# An Antibody Fv Against a Bacterial Putative Endonuclease

An arginine projects from a helix of the target, a putative endonuclease from bacteria, and meets acidic and hydrophobic side chains of an antibody Fv. The antibody's loops also reach the strand, loops and helices around it.

Target sequence: MVYTYIVRCADGTLYTGWTVDVPARMAAHNAGHGARYTRGRLPVTLVYTEEHPTRRQAQQREAAIKKLSRKAKEQLLQQTGETENDEKHKQFDCSKLT

Starting Fv: VH: QVQLVQSGAEVKKPGSSVKVSCKASGGTFGSYSYHWVRQAPGQGLEWMGEIFTKYGVTDYNQRFKGRVTITADESTSTAYMELSSLRSEDTAVYYCAREDPIDGYRYLDIWGQGTLVTVSS VL: DIVMTQTPLSLSVTPGQPASISCRSSQSLLQEDDINFLHWYLQKPGQSPQLLIYEVSNRASGVPDRFSGSGSGTDFTLKISRVEAEDVGVYYCMQGFILPDTFGQGTKLEIK

The two are predicted to dock like this:
């Protein structure tokens, strides 16, 4: 599986990415090896993940999420953070990766 | 120094298959993804597909319509690309190249030397 | 698929003179406040491609500072401030924004 994810940065901004390994990617971000955007805004906290069968699909979703307004992104996070886990959002302990 | 060393040139008949190897040396094979890119004579570069070796995840260019199969063998640090149902327009140099899937730059940092595959009757 | 278009397709330059290569994408490669996923490769005669510039403007290790990249969105430029004999080859832009990775047609740089 490939993942589209959102992290919350230290300044409160959101960053969207994709990865094959969510724990490894979060560690890379917080070690300062992730992305130029996040290096100046550490630490980052994982707040959202989606599973996809291919990299192309995860990247398409990444691009779609980046076009959303901040309010729309927050609504996406609220649905995931406040609801029970469903089959699309595999049990990933988002609170443990900061 | 990390190097990608590919198998030697091949001459194939139309309708047959070819399997090209790409051996990684001097590094952690499983930490990278491996891409295949081809170049027909006098033409540009065409991306064929990739494999994330540690996770076994593949993605293919739809232009090949299932004719491409990409695999990896961690015990030998070798990626493979098999192209089936060969046609004369498949005559090209085939390159493997690697990407660090974790650092997020999305570029191909090291390339193999290329493998010429000639398809002729 | 994102189409990458390079101009010119060939370039003949007197040694010591500047060169400029344009690359246009069929859709924006911009990702929020980050640099675009647009990369440049050089394929010297008889060699495989090698990374020259990544994320629009960052030189790969060992690349001389006479090479520079710029641009954003859909329009990107590679510049060589003073062309040297070792710069001959074919230059490709590539997008890594969304698979499949796609390349421009290439720009052949020659001395003369």
């Amino acid at each position: 599986m490939v993942y589209t994810y959102i992290v919350r940065c230290a300044d409160g901004t959101l960053y969207t990415g994709w990865t094959v390994d969510v724990p490894a990617r979060m560690a890379a971000h917080n070690a300062g090896h992730g992305a130029r955007y996040t290096r100046g805004r550490l630490p980052v906290t994982l707040v959202y993940t989606e599973e996809h069968p291919t990299r192309r699909q995860a990247q398409q979703r990444e691009a779609a999420i980046k076009k959303l307004s901040r309010k729309a992104k927050e609504q996406l996070l609220q649905q995931t953070g406040e609801t029970e886990n469903d089959e699309k959002h595999k049990q990933f302990d988002c609170s443990k990766l900061t | 120094q990390v190097q990608l060393v590919q198998s030697g040139a091949e001459v194939k008949k139309p309708g047959s298959s070819v399997k090209v190897s790409c051996k990684a040396s001097g590094g952690t094979f499983g930490s990278y993804s491996y891409h295949w890119v081809r170049q027909a004579p006098g033409q540009g570069l065409e991306w064929m597909g990739e494999i994330f070796t540690k996770y076994g995840v593949t993605d293919y260019n739809q232009r090949f319509k299932g004719r491409v199969t990409i695999t990896a063998d961690e015990s030998t640090s070798t990626a493979y690309m098999e192209l089936s149902s060969l046609r004369s327009e498949d005559t090209a140099v085939y390159y493997c190249a690697r990407e660090d899937p974790i650092d997020g730059y999305r570029y191909l940092d090291i390339w193999g030397q290329g493998t010429l595959v000639t398809v002729s009757s | 698929d994102i189409v990458m278009t390079q101009t010119p397709l060939s370039l003949s330059v007197t040694p010591g003179q500047p060169a400029s290569i344009s690359c246009r994408s069929s859709q924006s490669l911009l990702q929020e406040d980050d640099i675009n996923f647009l990369h440049w490769y050089l394929q010297k005669p008889g060699q495989s491609p090698q990374l020259l510039i990544y994320e629009v403007s960052n030189r790969a290790s060992g690349v001389p500072d006479r090479f520079s990249g710029s641009g954003s969105g859909t329009d990107f430029t590679l510049k060589i401030s003073r062309v040297e004999a070792e710069d001959v080859g074919v230059y490709y832009c590539m997008q890594g924004f969304i698979l499949p990775d796609t390349f421009g047609q290439g720009t052949k740089l020659e001395i003369k």

Every structure and binding outcome here is predicted by computation, and none is measured. Residues are numbered sequentially along each chain, without an antibody numbering scheme. The arginine is target R55, which forms salt bridges with heavy-chain E50 and E99 and lies against heavy-chain F52 and light-chain L99. Each variant is compared with the parent, meaning the best design so far.

## CDR-H2 and the light-chain loops

Heavy-chain V57I enlarges a CDR-H2 valine that only grazes target M1 and V2. The variant is predicted to bind about as tightly as the parent. Isoleucine rests against target V2 and V20, while heavy-chain F52 loses contact with target W18 and light-chain Q31 gains a hydrogen bond to target Y15. These changes may offset one another, and the valine stays.

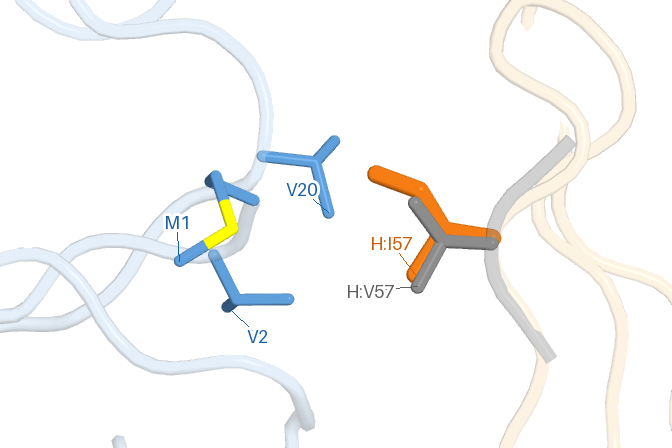
Heavy-chain V57I, with the old side chain in gray, the new one in orange, and target M1, V2 and V20 in blue. The close-ups each come from a single predicted structure, whose polar contacts are dashed; some don't hold up in repeat predictions, and the text doesn't count them.

Light-chain L99I alters a CDR-L3 leucine that lies against target R55 and R56 and hydrogen-bonds through its backbone to target Q59. With this mutation, predicted binding gets far worse, and no reliable binding arrangement emerges. Isoleucine is as large and hydrophobic as leucine but branches closer to the backbone, where it may crowd the loop or the target helix.

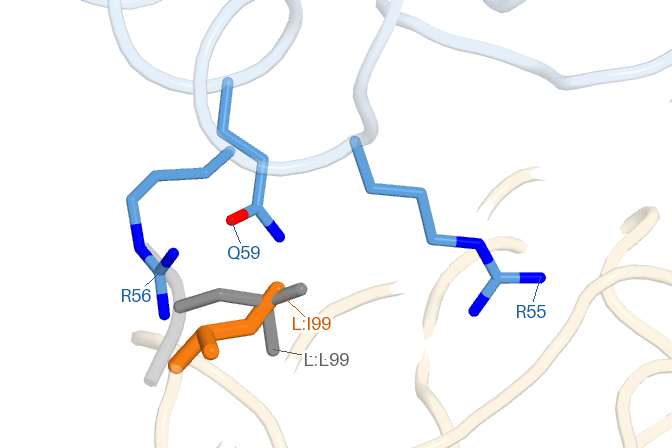
Light-chain L99I with target R55, R56 and Q59.

Light-chain D34F puts an aromatic ring in CDR-L1, where aspartate lightly brushes target Y15, A35, R36 and Y37. Once it is made, the Fv is expected to grip far more loosely than the parent, and it cannot be placed on the target with confidence. The likely cause is added bulk, loss of a negative charge near target R36, or both.

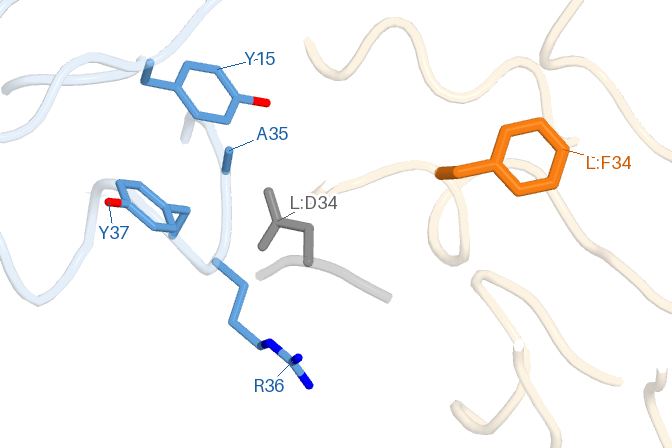
Light-chain D34F laid onto the parent's pose, with target Y15, A35, R36 and Y37.

Heavy-chain D59N converts an acid to an amide in CDR-H2, where the aspartate hydrogen-bonds to the backbone of target R55 and R56. The modelled complex is far weaker than the parent's, with no dependable geometry. A carboxylate suits the exposed backbone NH groups at the start of a helix, and asparagine, though similar in shape, probably cannot fill that role without the charge.

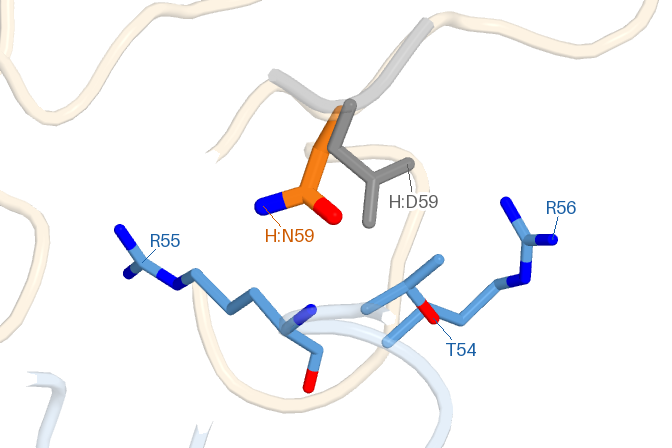
Heavy-chain D59N laid onto the parent's pose, with target T54, R55 and R56.

## Along the helix that carries target R55

Heavy-chain R106Y replaces a CDR-H3 arginine that forms a salt bridge with target E62. Here, computed binding gets worse. The tyrosine leans on target W18 instead, and light-chain I98 parts from target Q59 and Q60. CDR-H2 picks up contacts with target V2, R55 and R56, but these apparently do not repay the lost charge pair and packing.

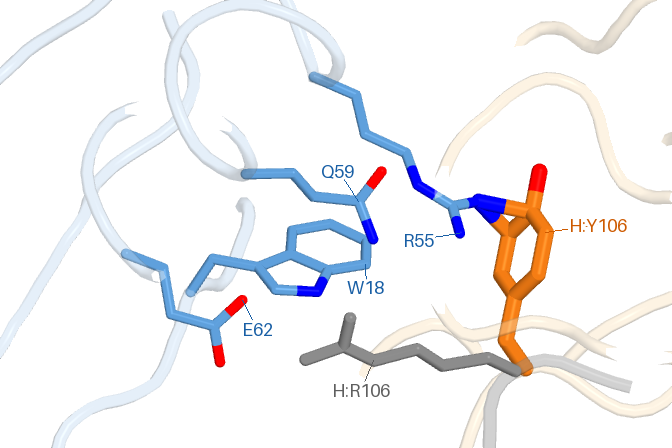
Heavy-chain R106Y with target W18, R55, Q59 and E62.

Light-chain L99S puts a small polar residue in place of the leucine that covers target R55 and R56. The resulting Fv is predicted to hold the target more loosely than the parent does. Serine still touches R55, and its backbone bonds to target R56 and Q59, but the packing against R56 is gone. Heavy-chain D59 trades its bonds to the target backbone for a salt bridge with R55, heavy-chain E99 loses its own bridge, and heavy-chain K54 pairs with target D21. Leucine's bulk may help organize the network around R55. The starting design remains the parent.

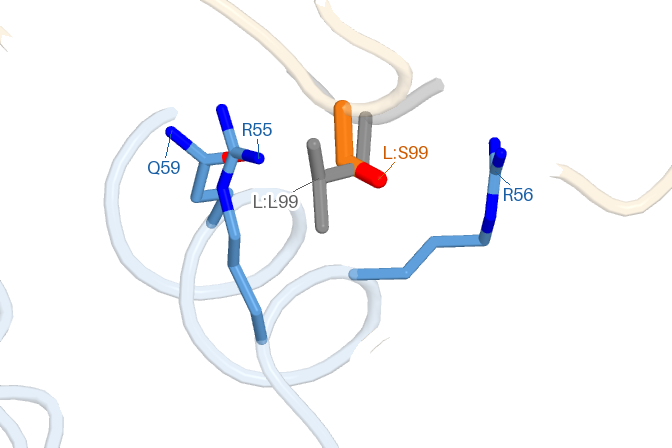
Light-chain L99S with target R55, R56 and Q59.

## The middle of CDR-H3

Heavy-chain I102W changes a residue that touches target A24 and makes a backbone hydrogen bond to target R25. The variant is predicted to bind more tightly than the parent. Tryptophan keeps that bond and lies against R25 itself, plausibly because a broad aromatic ring suits the long arginine side chain. Heavy-chain D103 loses its backbone bond to R25, while heavy-chain V57 reaches target V20. The mutation is carried forward.

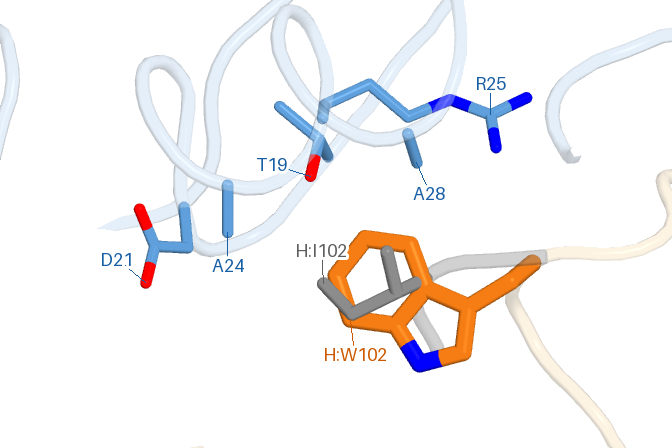
Heavy-chain I102W with target T19, D21, A24, R25 and A28.

Heavy-chain G104E adds an acidic side chain where glycine has no consistent contact with the target. With this change, modelled binding gets better. Glutamate settles against target A35 and hydrogen-bonds to the backbone of target R36. This new foothold seems to outweigh the loss of some contacts with target V20 and Q59, and a closer approach between the positive charges of heavy-chain R106 and target R55. The parent now carries heavy-chain W102 and E104.

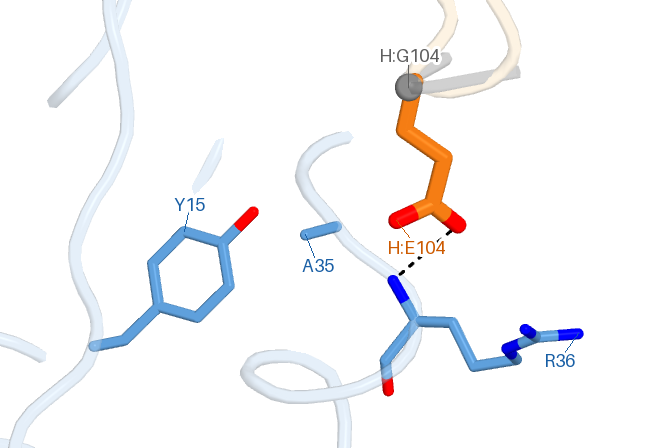
Heavy-chain G104E with target Y15, A35 and R36.

## The surroundings of target R55 and the lysine edge

Heavy-chain F52D swaps in an acid for the CDR-H2 ring that sits against target W18, V20 and R55. Once this is done, the Fv is expected to grip far more loosely than the parent. Aspartate retains only the V20 contact. An acid near an arginine can look attractive, but R55 already has acidic partners, and this position appears to need a large nonpolar surface.

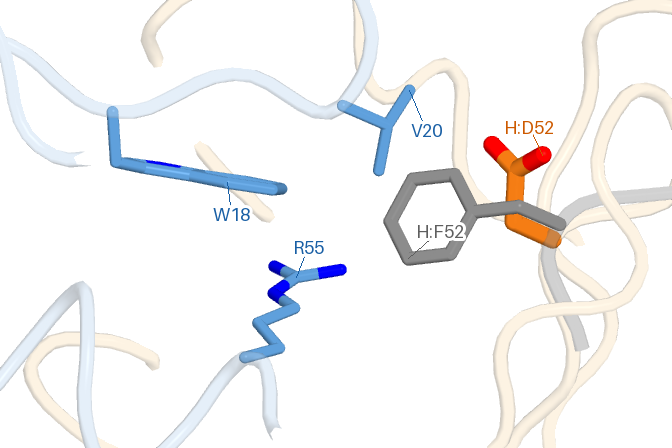
Heavy-chain F52D with target W18, V20 and R55.

Light-chain E32D shortens a CDR-L1 glutamate that rests on target K66 and forms salt bridges with target K66 and K73. The predicted complex is about as tight as the parent's. Aspartate keeps its hold on K66 but no longer reaches K73, which suggests that the K73 bridge adds little. The glutamate is retained.

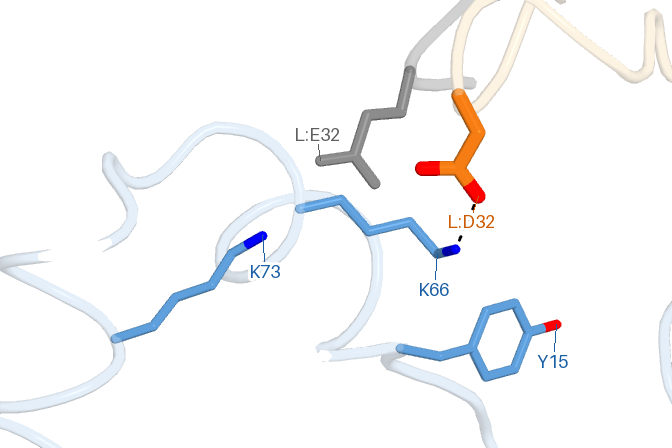
Light-chain E32D with target Y15, K66 and K73.

Light-chain L99D introduces a charge at the leucine that lies against target R55 and R56 and, in this parent, bonds through its backbone to R56. Computed binding gets far worse, leaving no trustworthy model of the contacts. Together with the isoleucine and serine variants, this suggests that the position depends on leucine's shape and nonpolar surface, even beside arginines.

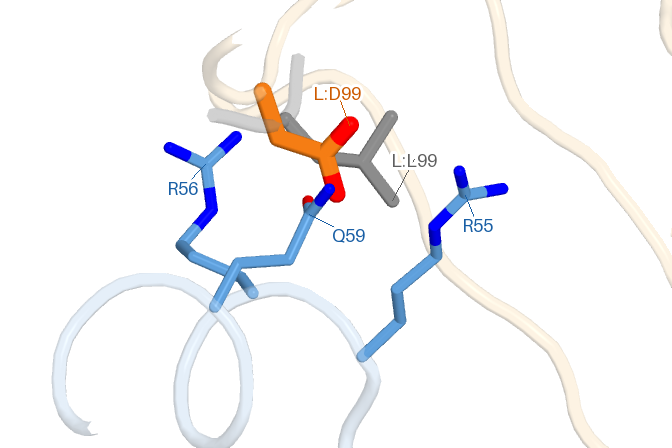
Light-chain L99D with target R55, R56 and Q59.

Heavy-chain E99S replaces the CDR-H3 glutamate that pairs with target R55. With serine there, the Fv is predicted to hold on far more loosely than the parent. Serine makes no lasting target contact, and the Fv shifts position. Heavy-chain F52 leaves target W18 and R55, and heavy-chain D59 exchanges its bond to the R55 backbone for a salt bridge. New contacts with target V2-side strand neighbor V20 and with target H33 do not rescue it, so the glutamate probably helps set the position of the whole Fv.

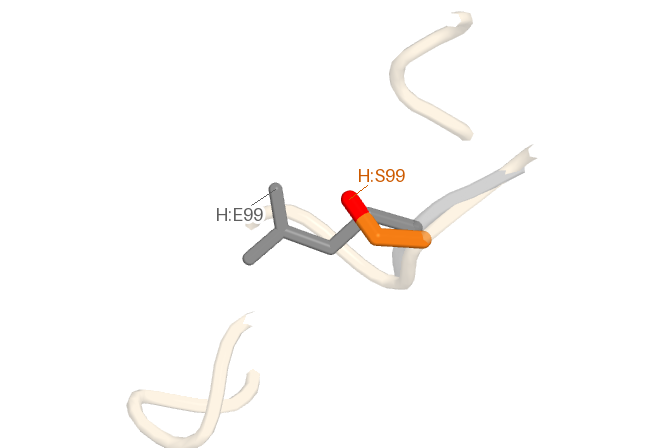
Heavy-chain E99S, with the parent laid onto the variant's pose and no target residue near enough to draw.

## The margins of the interface

Heavy-chain T53P places proline in CDR-H2, at a threonine with no regular target contact. The variant is predicted to bind more tightly than the parent. Proline makes no steady contact either, although heavy-chain E104 gains a salt bridge with target R36. The local contacts do not explain the gain, but proline may stiffen the loop that presents heavy-chain F52 and Y55. This variant becomes the parent.

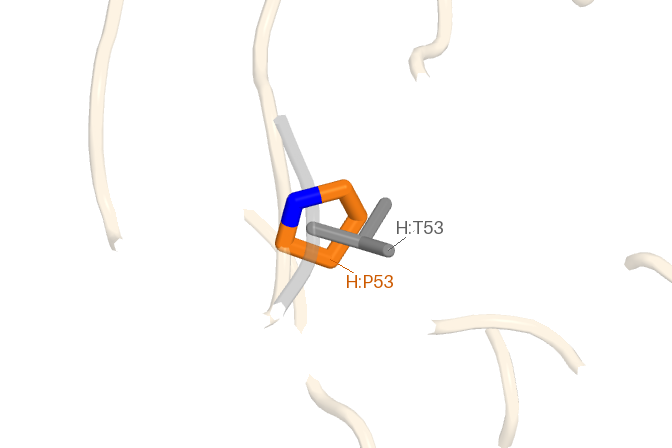
Heavy-chain T53P, with no target residue near enough to draw.

Light-chain I98N puts a polar residue in CDR-L3, where isoleucine touches target Q60. Modelled binding stays about where it was. Asparagine has no persistent contact, and the bridge from heavy-chain E104 to target R36 and the backbone bond from light-chain F97 to target Q59 both disappear. New packing elsewhere against target V2, Q59 and K67 may compensate. The parent is unchanged.

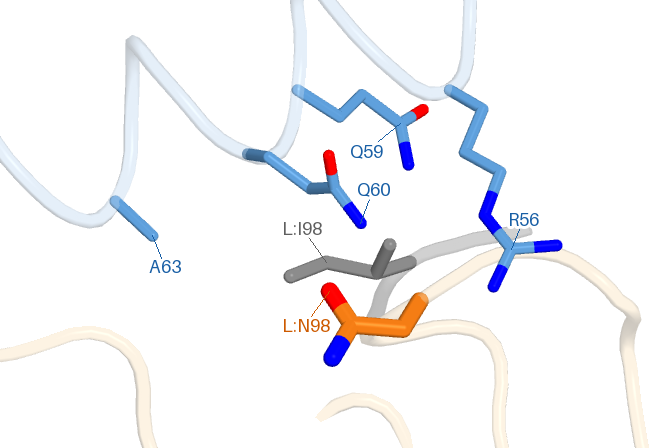
Light-chain I98N with target R56, Q59, Q60 and A63.

Light-chain E32D is now made in the parent containing heavy-chain P53, where the glutamate lies against target K66 and pairs with target K73. The Fv is expected to grip about as tightly as the parent. Aspartate stays against K66 and pairs with it instead, suggesting that either lysine can serve. Heavy-chain E104 again loses its bridge to target R36 at no evident cost. The mutation is not carried forward.

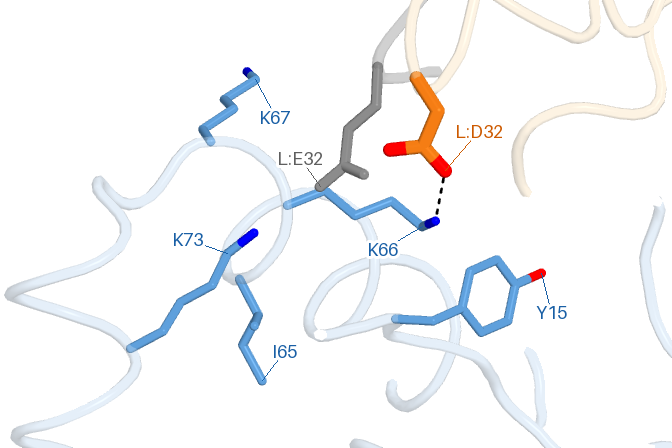
Light-chain E32D with target Y15, I65, K66, K67 and K73.

## What the target asks of a binder

The best design overall combines heavy-chain T53P, I102W and G104E. It is predicted to bind far better than the starting Fv, and its interface is modelled with confidence.

Final Fv: VH: QVQLVQSGAEVKKPGSSVKVSCKASGGTFGSYSYHWVRQAPGQGLEWMGEIFPKYGVTDYNQRFKGRVTITADESTSTAYMELSSLRSEDTAVYYCAREDPWDEYRYLDIWGQGTLVTVSS VL: DIVMTQTPLSLSVTPGQPASISCRSSQSLLQEDDINFLHWYLQKPGQSPQLLIYEVSNRASGVPDRFSGSGSGTDFTLKISRVEAEDVGVYYCMQGFILPDTFGQGTKLEIK

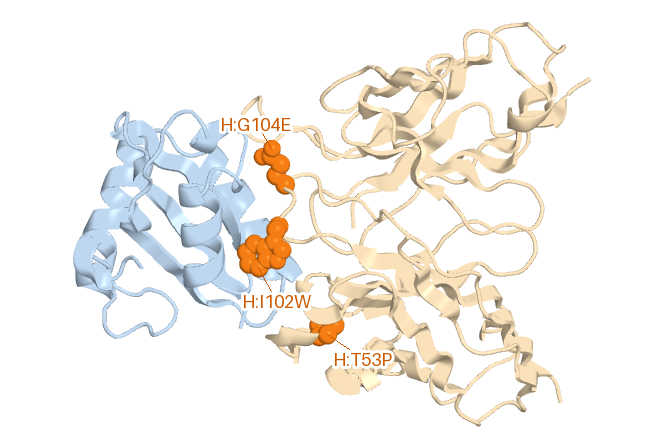
The whole final complex, with the target in pale blue, the Fv in pale orange, and side chains that differ from the start as orange spheres.

The predictions favor surrounding target R55 with both charge and nonpolar packing. Heavy-chain E99 supplies an acid, as does the untested heavy-chain E50, while heavy-chain F52 supplies a ring and light-chain L99 a hydrophobic side chain of the appropriate shape. Along the same helix, they favor aspartate at heavy-chain 59 for the target backbone and arginine at heavy-chain 106 for target E62.

Farther out, they favor tryptophan at heavy-chain 102 against target A24 and R25, glutamate at heavy-chain 104 beside target A35 and R36, and proline at heavy-chain 53. Heavy-chain 57 and light-chain 32 and 98 tolerate the substitutions tried.

The models argue against neutralizing heavy-chain D59, E99 or R106, against replacing light-chain L99 even with its isomer, and against a bulky ring at light-chain 34. Although this target surface is rich in positive charge, they also disfavor putting an acid where heavy-chain F52 or light-chain L99 provides packing.